An aspartate in a loop between helices lay at the centre of the site, with a run of glutamates on one side and a patch of leucines nearby. It belonged to the target, a bacterial HTH cro/C1-type domain-containing protein, and the binder was a nanobody. All structures and binding effects described here were predicted by computer, and none was measured at the bench.

Target sequence: MEQTFGKLIRQARKEKFYSQRQLAALLEVDFTYLSKLENDRADYSPKEDVIRGLARNLGLDEEELIFLAGRIPQHYEKFLKENNKSMTALFRRMQENPNFAQQIFEAAREVE

Starting nanobody, numbered sequentially rather than by an antibody scheme: QVQLVESGGGSVQAGGSLRLSCAASGSTSRIYWYGWFRQAPGKEREGVAALKTSNGNTYYANSVKGRFTVSLDNAKNTVYLQMNSLKPEDTALYYCAARLRSGLYVLRPEEYDYWGQGTQVTVSA

The two are predicted to dock like this:
Amino acid sequence: MEQTFGKLIRQARKEKFYSQRQLAALLEVDFTYLSKLENDRADYSPKEDVIRGLARNLGLDEEELIFLAGRIPQHYEKFLKENNKSMTALFRRMQENPNFAQQIFEAAREVE
Amino acid sequence: QVQLVESGGGSVQAGGSLRLSCAASGSTSRIYWYGWFRQAPGKEREGVAALKTSNGNTYYANSVKGRFTVSLDNAKNTVYLQMNSLKPEDTALYYCAARLRSGLYVLRPEEYDYWGQGTQVTVSA
């Protein structure tokens, strides 16, 4: 069963025994905004530094949490712009062909 | 197939320092996270620190933050845990672990695929 970003953050926070106010203070964000994030009612996605702060305080992988929030880490921005046509084709093909996507994911895990 | 061998454990007085080493061999290029865990007598194994191999990001349990540092020497495939300002509460069997798959939670022992045999750290008052 898929969990939303907000539900996952709420669960991870509770596992660390933080109140919403405690976590908001650690992140230096408004308590009301954090509450909205956890309930999937925030008017905008959190900035990357807020997501990284969530990950660090909750013991989560920063980049995976950024992707789960529907964002791409900022340091990939130049690469994406310079390779926009290839990336468009790659994402389309991966979505259309699960076997191809799996092959690409497996290739990405293999490092010299 | 990954093998992990810890070393560097020992006895030290409170306030002292130790550096643990974990030499990794085998399919080390596939390791996504290295983790350090510890288990005190009568307690469950708990996460201490973790390091992501792709970008060097580190995570620490709150009980050791500011005192312990995890680092990686890629050329030697060796991960280190520098333990400063040691307390008697840090006494435990310390394990190195490796994780070959992605996953959101970075300090859960059940997420780690390969484990060393452990090295004992004893901190006396």
């Amino acid at each position: 069963m898929e969990q939303t970003f907000g539900k996952l953050i709420r669960q991870a926070r509770k596992e660390k025994f933080y109140s919403q106010r405690q976590l908001a203070a650690l992140l230096e964000v408004d308590f009301t905004y954090l509450s909205k994030l956890e309930n999937d009612r925030a008017d905008y996605s959190p900035k990357e530094d807020v997501i990284r702060g969530l990950a660090r305080n909750l013991g989560l992988d920063e980049e995976e949490l950024i992707f789960l929030a529907g964002r791409i880490p900022q340091h990939y921005e130049k690469f994406l712009k310079e390779n926009n046509k290839s990336m468009t084709a790659l994402f389309r093909r991966m979505q259309e062909n699960p076997n191809f996507a799996q092959q690409i994911f497996e290739a990405a895990r293999e490092v010299e | 197939q990954v093998q992990l061998v810890e070393s560097g454990g020992g006895s030290v007085q409170a306030g002292g320092s130790l550096r643990l080493s974990c030499a990794a061999s085998g399919s080390t290029s596939r390791i996504y996270w290295y983790g350090w865990f510890r288990q005190a007598p009568g307690k469950e194994r708990e996460g201490v620190a973790a390091l992501k191999t792709s970008n060097g990001n580190t995570y620490y349990a709150n009980s050791v933050k500011g005192r312990f540092t995890v680092s990686l020497d890629n050329a030697k495939n060796t991960v280190y845990l520098q333990m400063n300002s040691l307390k008697p509460e840090d006494t435990a069997l310390y394990y190195c672990a490796a994780r070959l798959r992605s996953g959101l939670y970075v300090l859960r022992p059940e997420e780690y695929d390969y484990w060393g045999q452990g090295t004992q750290v004893t901190v006396s008052a």

That aspartate, Asp61, formed a salt bridge with the binder's Lys52 and a hydrogen bond with its Trp33. In CDR3, Leu104 and Val106 made backbone-to-backbone hydrogen bonds with target Asp61 and Gly59, respectively. This design served as the first reference, the running best on which each round was built and judged.

Round 1 put phenylalanine in place of Arg30 in CDR1 and serine in place of Arg108 in CDR3. Predicted affinity fell sharply, and neither mutation was kept. Arg30 had sat near the like charge of target Arg109, while Arg108 had formed a salt bridge with target Glu15. The variant could not be placed reliably, so neither change could be singled out.

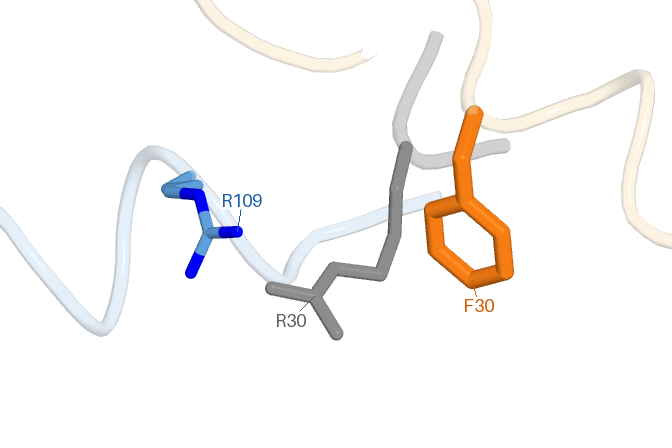
Phenylalanine (new, orange) in place of Arg30 (old, gray), with target Arg109 (blue). These views use one predicted model apiece and draw its polar contacts as dashes; some don't hold up in repeat predictions, and the text doesn't count them.

With aspartate in place of Tyr32 in CDR1, round 2 underperformed in silico and was set aside. The tyrosine had made no lasting contact, but the aspartate brought negative charge close to target Asp61 and Glu64. Repulsion from this acidic stretch was the likely cost.

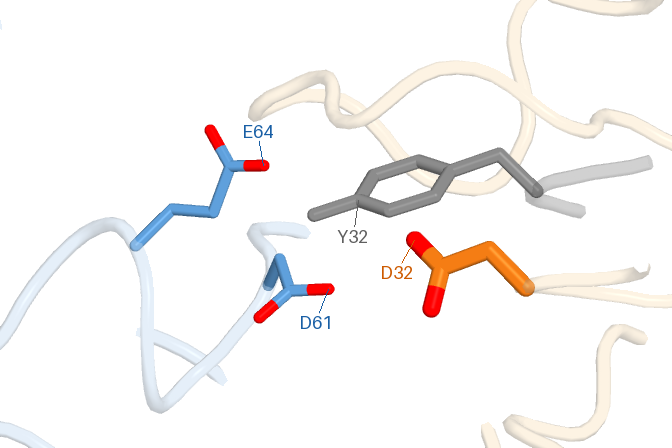
Aspartate in place of Tyr32, with target Asp61 and Glu64.

Round 3 combined histidine in place of Arg30 with glutamine in place of Asn57 in CDR2, giving a better predicted binder and a new reference. Histidine rested against target Glu110 and removed the pairing of positive charges. Asn57 had only grazed target Glu62, whereas glutamine, one methylene longer, lay against it and hydrogen-bonded to the target backbone at Leu60 and Glu62. The binder's Tyr32 also gained a hydrogen bond to target Glu64, and its Lys52 a salt bridge to target Glu63. Either mutation may have driven the gain.

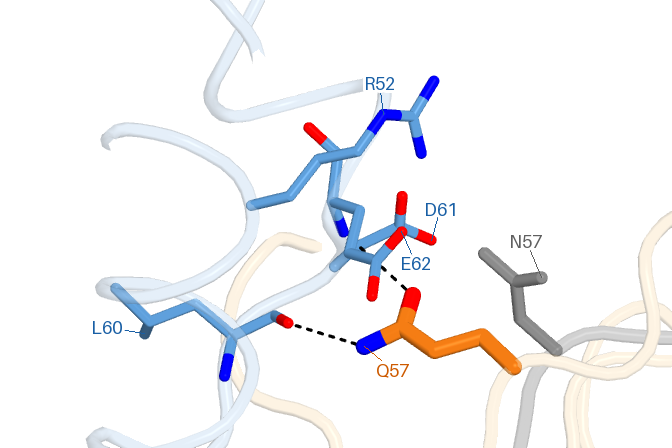
Glutamine in place of Asn57, with target Arg52, Leu60, Asp61 and Glu62.

Round 4 altered CDR3, with arginine in place of Leu100 and tyrosine in place of Leu104. Predicted affinity rose, and both were carried forward. Where Leu100 had found no steady partner, arginine formed a salt bridge with target Glu112. Tyr104 kept the backbone bond to target Asp61 and the packing against Leu8 and Glu64, but exchanged target Leu60 and Leu65 for Leu68. Its neighbour Tyr105 settled against target Leu8 and Ala12. Charge pairing and rearranged packing were both plausible contributors.

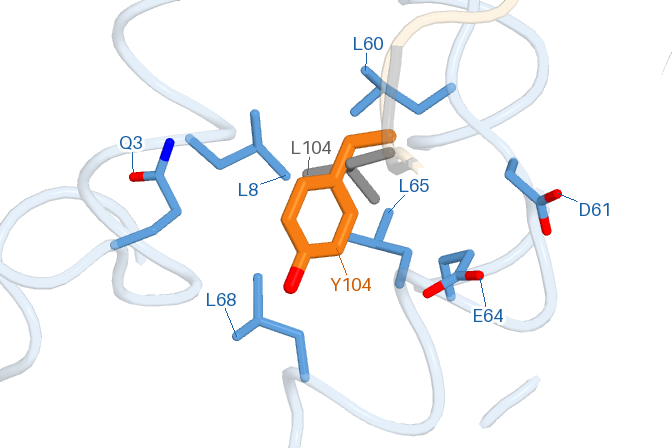
Tyrosine in place of Leu104, with target Gln3, Leu8, Leu60, Asp61, Glu64, Leu65 and Leu68.

Leucine in place of both Tyr104 and Tyr105 made round 5 far inferior by the score, and the reference stood. The rings had covered the target's leucine patch, with Tyr105 also hydrogen-bonding to target Gln11. No dependable binding geometry emerged without them. Since earlier designs had tolerated Leu104, suspicion fell more on position 105.

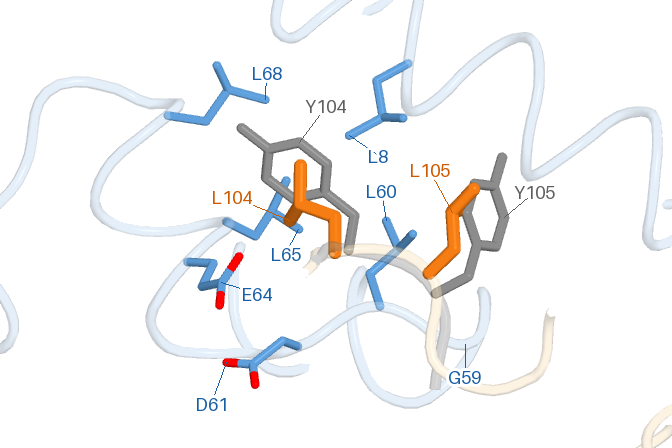
Leucine in place of Tyr104 and Tyr105, with target residues including Leu8, Leu60, Glu64 and Leu68.

In round 6, arginine in place of Gly103 in CDR3 left predicted affinity about level and was not adopted. Like the glycine, it only brushed target Asp61 and Glu64, although the binder's Ser102 gained a hydrogen bond to the latter. A positive charge that formed no salt bridge apparently added little.

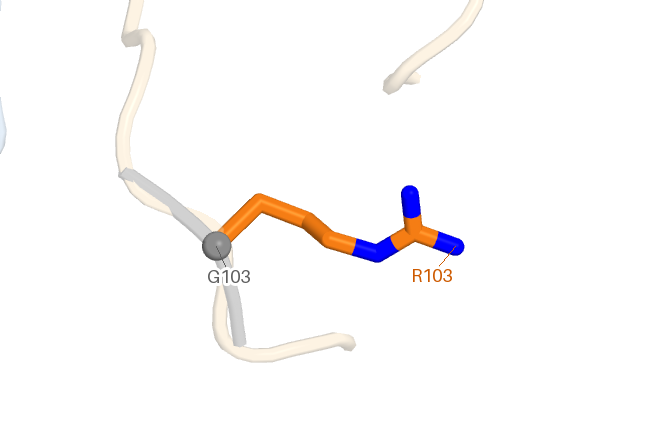
Arginine in place of Gly103, with no target residue near enough to draw.

Round 7 introduced serine in place of Tyr32 and alanine in place of Lys52 in CDR2. The variant was a much poorer predicted binder and was dropped. Tyr32 had bonded to target Glu64, and Lys52 had paired with target Asp61 and Glu63. The short replacements probably could not reach these carboxylates, though the modelled complex was too uncertain to show it.

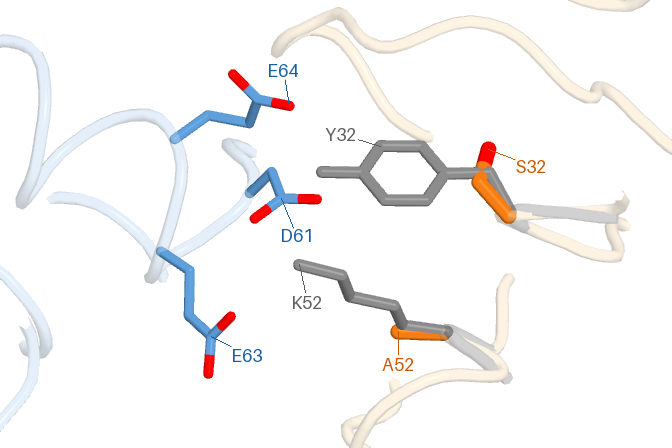
Serine in place of Tyr32 and alanine in place of Lys52, overlaid on the earlier pose with target Asp61, Glu63 and Glu64.

Tyrosine in place of Arg108, in round 8, was expected to hurt binding badly and was rejected. The salt bridge with target Glu15 became a hydrogen bond. That modest exchange did not by itself explain so large a loss.

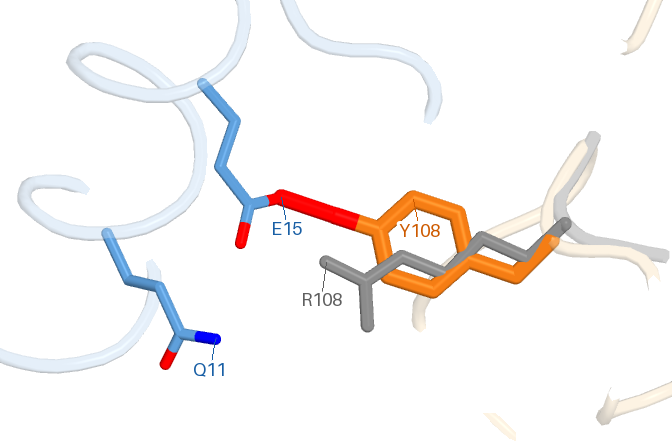
Tyrosine in place of Arg108, with target Gln11 and Glu15.

Round 9 set phenylalanine in place of Tyr32 and alanine in place of Ser102 in CDR3. It underperformed heavily in silico, leaving the reference unchanged. Each mutation removed a hydroxyl. Tyr32 had hydrogen-bonded to target Glu64 and Ser102 had skimmed it, but neither replacement held a contact, and the nanobody shifted on the target. The hydroxyls, singly or together, may have helped fix its orientation.

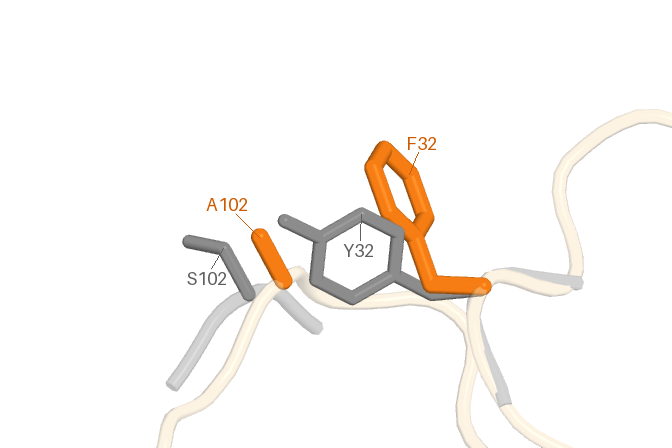
Phenylalanine in place of Tyr32 and alanine in place of Ser102, with the old binder overlaid on the new pose and no target residue near enough to draw.

When round 10 put leucine in place of Gln57, predicted affinity fell steeply, and glutamine stayed. Its amide had bonded to the target backbone at Leu60 and Glu62. Leucine has similar bulk but no polar group, which probably explained the loss, although the variant had no trustworthy placement to inspect.

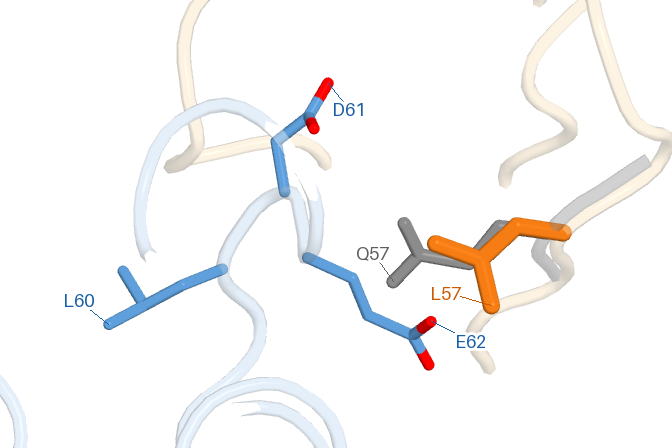
Leucine in place of Gln57, overlaid on the earlier pose with target Leu60, Asp61 and Glu62.

Round 11, with lysine in place of both His30 and Arg100, was far inferior by the score and was discarded. In the reference, His30 lay against target Val111 and Arg100 paired with target Glu112. The variant's position was unresolved, so the cause remained unclear, but positive charge alone seemed insufficient near the target's acidic tail.

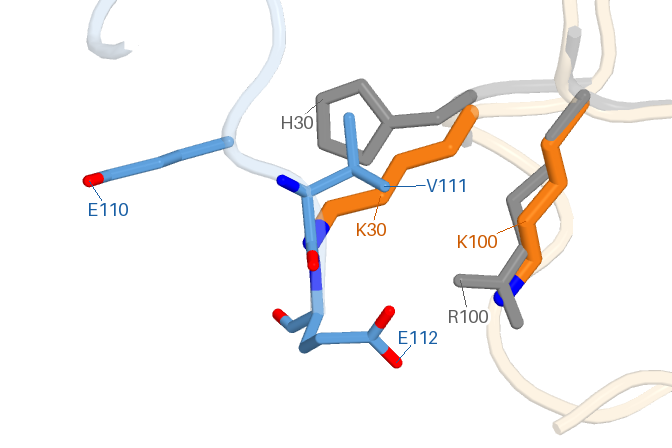
Lysine in place of His30 and Arg100, overlaid on the earlier pose with target Glu110, Val111 and Glu112.

Proline in place of Arg108, in round 12, outperformed the reference in silico and replaced it. Proline gave up the salt bridge with target Glu15 and made no regular contact, while the binder's Tyr105 gained a hydrogen bond to that glutamate. The bridge was thus dispensable, and its loss alone could not explain rounds 1 and 8. Proline may have restrained CDR3 in a useful shape, as serine and tyrosine would not.

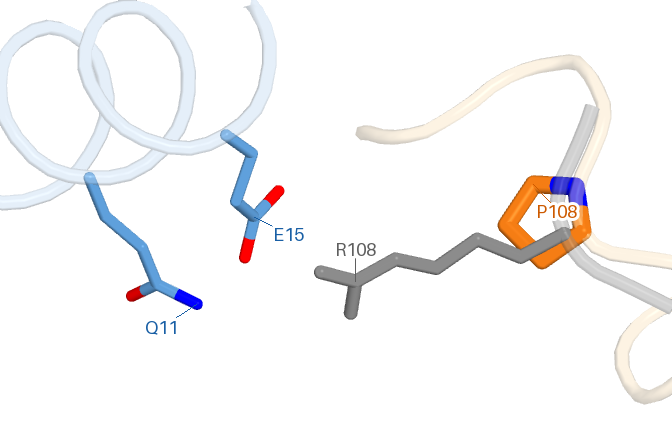
Proline in place of Arg108, with target Gln11 and Glu15.

Round 13 tested leucine in place of Tyr105 alone and gave a poorer predicted binder, which was not kept. Besides bonding to target Glu15, the tyrosine had lain against it and against target Leu8, Ala12 and Leu60. Leucine made only glancing contact with target Gly59 and Leu60, seemingly too short to span the gap from loop to helix.

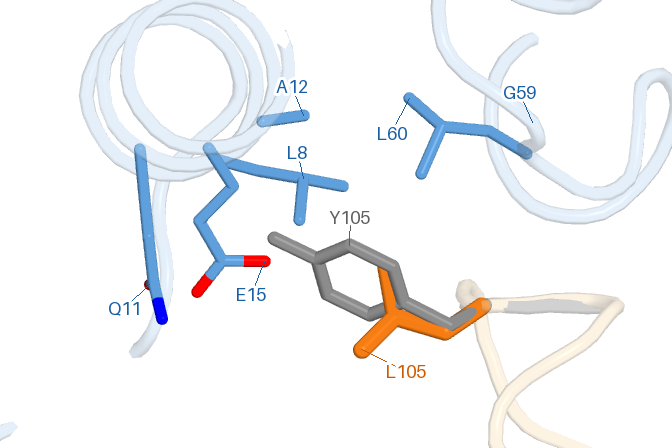
Leucine in place of Tyr105, with target Leu8, Gln11, Ala12, Glu15, Gly59 and Leu60.

Round 14 paired asparagine in place of Gln57 with histidine in place of Tyr104. Predicted affinity fell, and the reference held. Asparagine hydrogen-bonded to target Glu62 but lost glutamine's hold on the backbone. Histidine kept the backbone bond to target Asp61 and added one to Glu64, yet packed only against target Leu8. Shorter reach, reduced packing or both may have outweighed the new bonding.

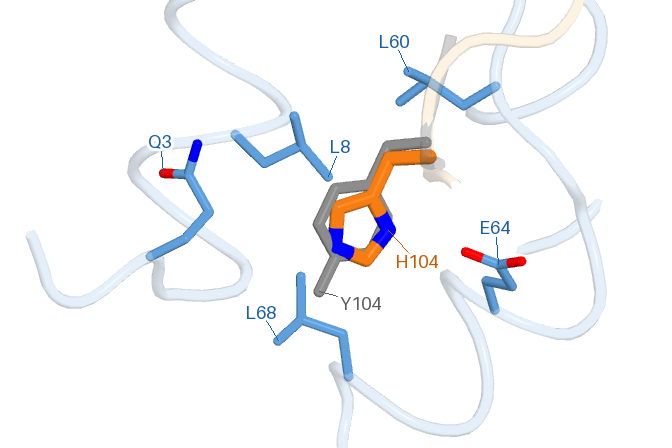
Histidine in place of Tyr104, with target Gln3, Leu8, Leu60, Glu64 and Leu68.

In round 15, aspartate in place of Tyr32 and asparagine in place of Gln57 were together expected to hurt binding, and both were left behind. Asparagine again missed the target backbone. Aspartate forfeited the hydrogen bond to target Glu64 and sat near the like charge of target Asp61, echoing round 2.

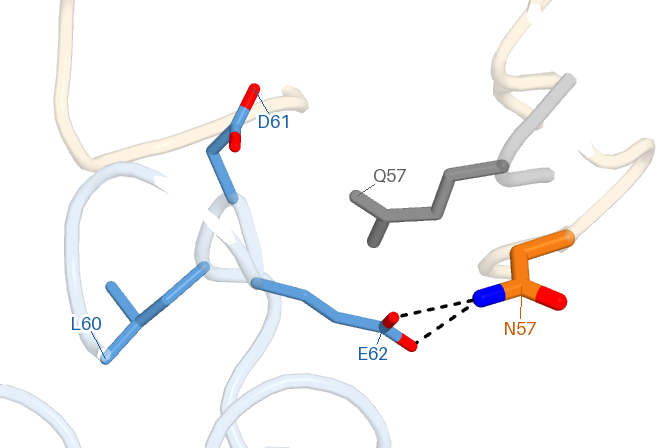
Asparagine in place of Gln57, with target Leu60, Asp61 and Glu62.

Glycine in place of Ser29 in CDR1 made round 16 roughly equal by the score, so serine remained. It had scarcely met target Glu112, and glycine made no persistent contact, suggesting there was little to lose at this edge of the interface.

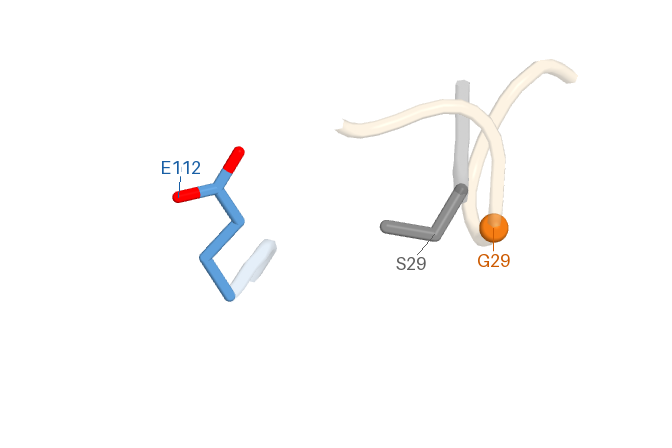
Glycine in place of Ser29, with target Glu112.

Round 17 brought asparagine in place of Ser29 and methionine in place of Tyr105. The pair underperformed in silico and was not retained. Asparagine made fuller contact with target Glu112. Methionine lay against target Gln11, Ala12 and Leu60 but lost Leu8 and the hydrogen bond to Glu15. As in round 13, the missing phenol was the likely cause, though it was not isolated here.

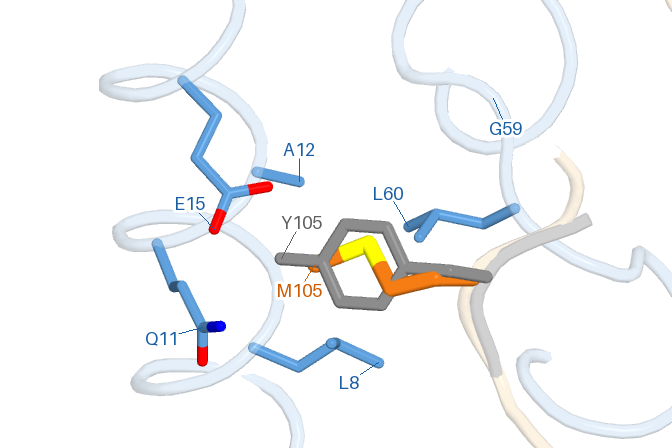
Methionine in place of Tyr105, with target Leu8, Gln11, Ala12, Glu15, Gly59 and Leu60.

The best design overall came from round 12 and differed from the start by His30, Gln57, Arg100, Tyr104 and Pro108. It was a far better predicted binder than the starting nanobody, with an interface modelled at moderate confidence.

Final sequence: QVQLVESGGGSVQAGGSLRLSCAASGSTSHIYWYGWFRQAPGKEREGVAALKTSNGQTYYANSVKGRFTVSLDNAKNTVYLQMNSLKPEDTALYYCAARRRSGYYVLPPEEYDYWGQGTQVTVSA

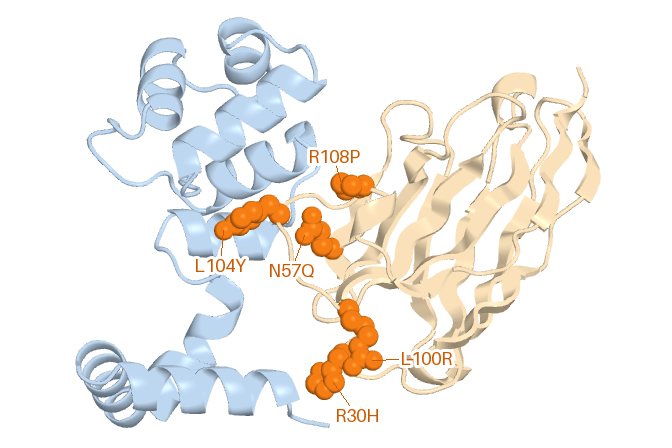
The final complex, with the target pale blue, the binder pale orange and the side chains that differ from the start as orange spheres.

Against the target's acidic stretch, the predictions favored hydrogen-bond donors with enough reach: the binder's Trp33 and Lys52 at target Asp61, its Lys52 and Asn55 at Glu63, its Tyr32 at Glu64, and its Gln57 along the backbone of Leu60 and Glu62. Over the leucine patch they favored tyrosines at binder positions 104 and 105, with backbone bonds from Tyr104 and Val106 fastening CDR3 to the target loop. Proline was preferred at binder position 108 despite making no steady contact. His30, against the target's tail, and Arg100 each arrived with another mutation, and the Arg100 salt bridge was absent from the final model, so their individual worth stayed uncertain.

The predictions disfavored negative charge at binder position 32, leucine at 57 or 105, and tyrosine at 108. Paired mutations also argued, less directly, against shortening Gln57, truncating Lys52, shrinking the ring of Tyr104 or removing the hydroxyl of Tyr32.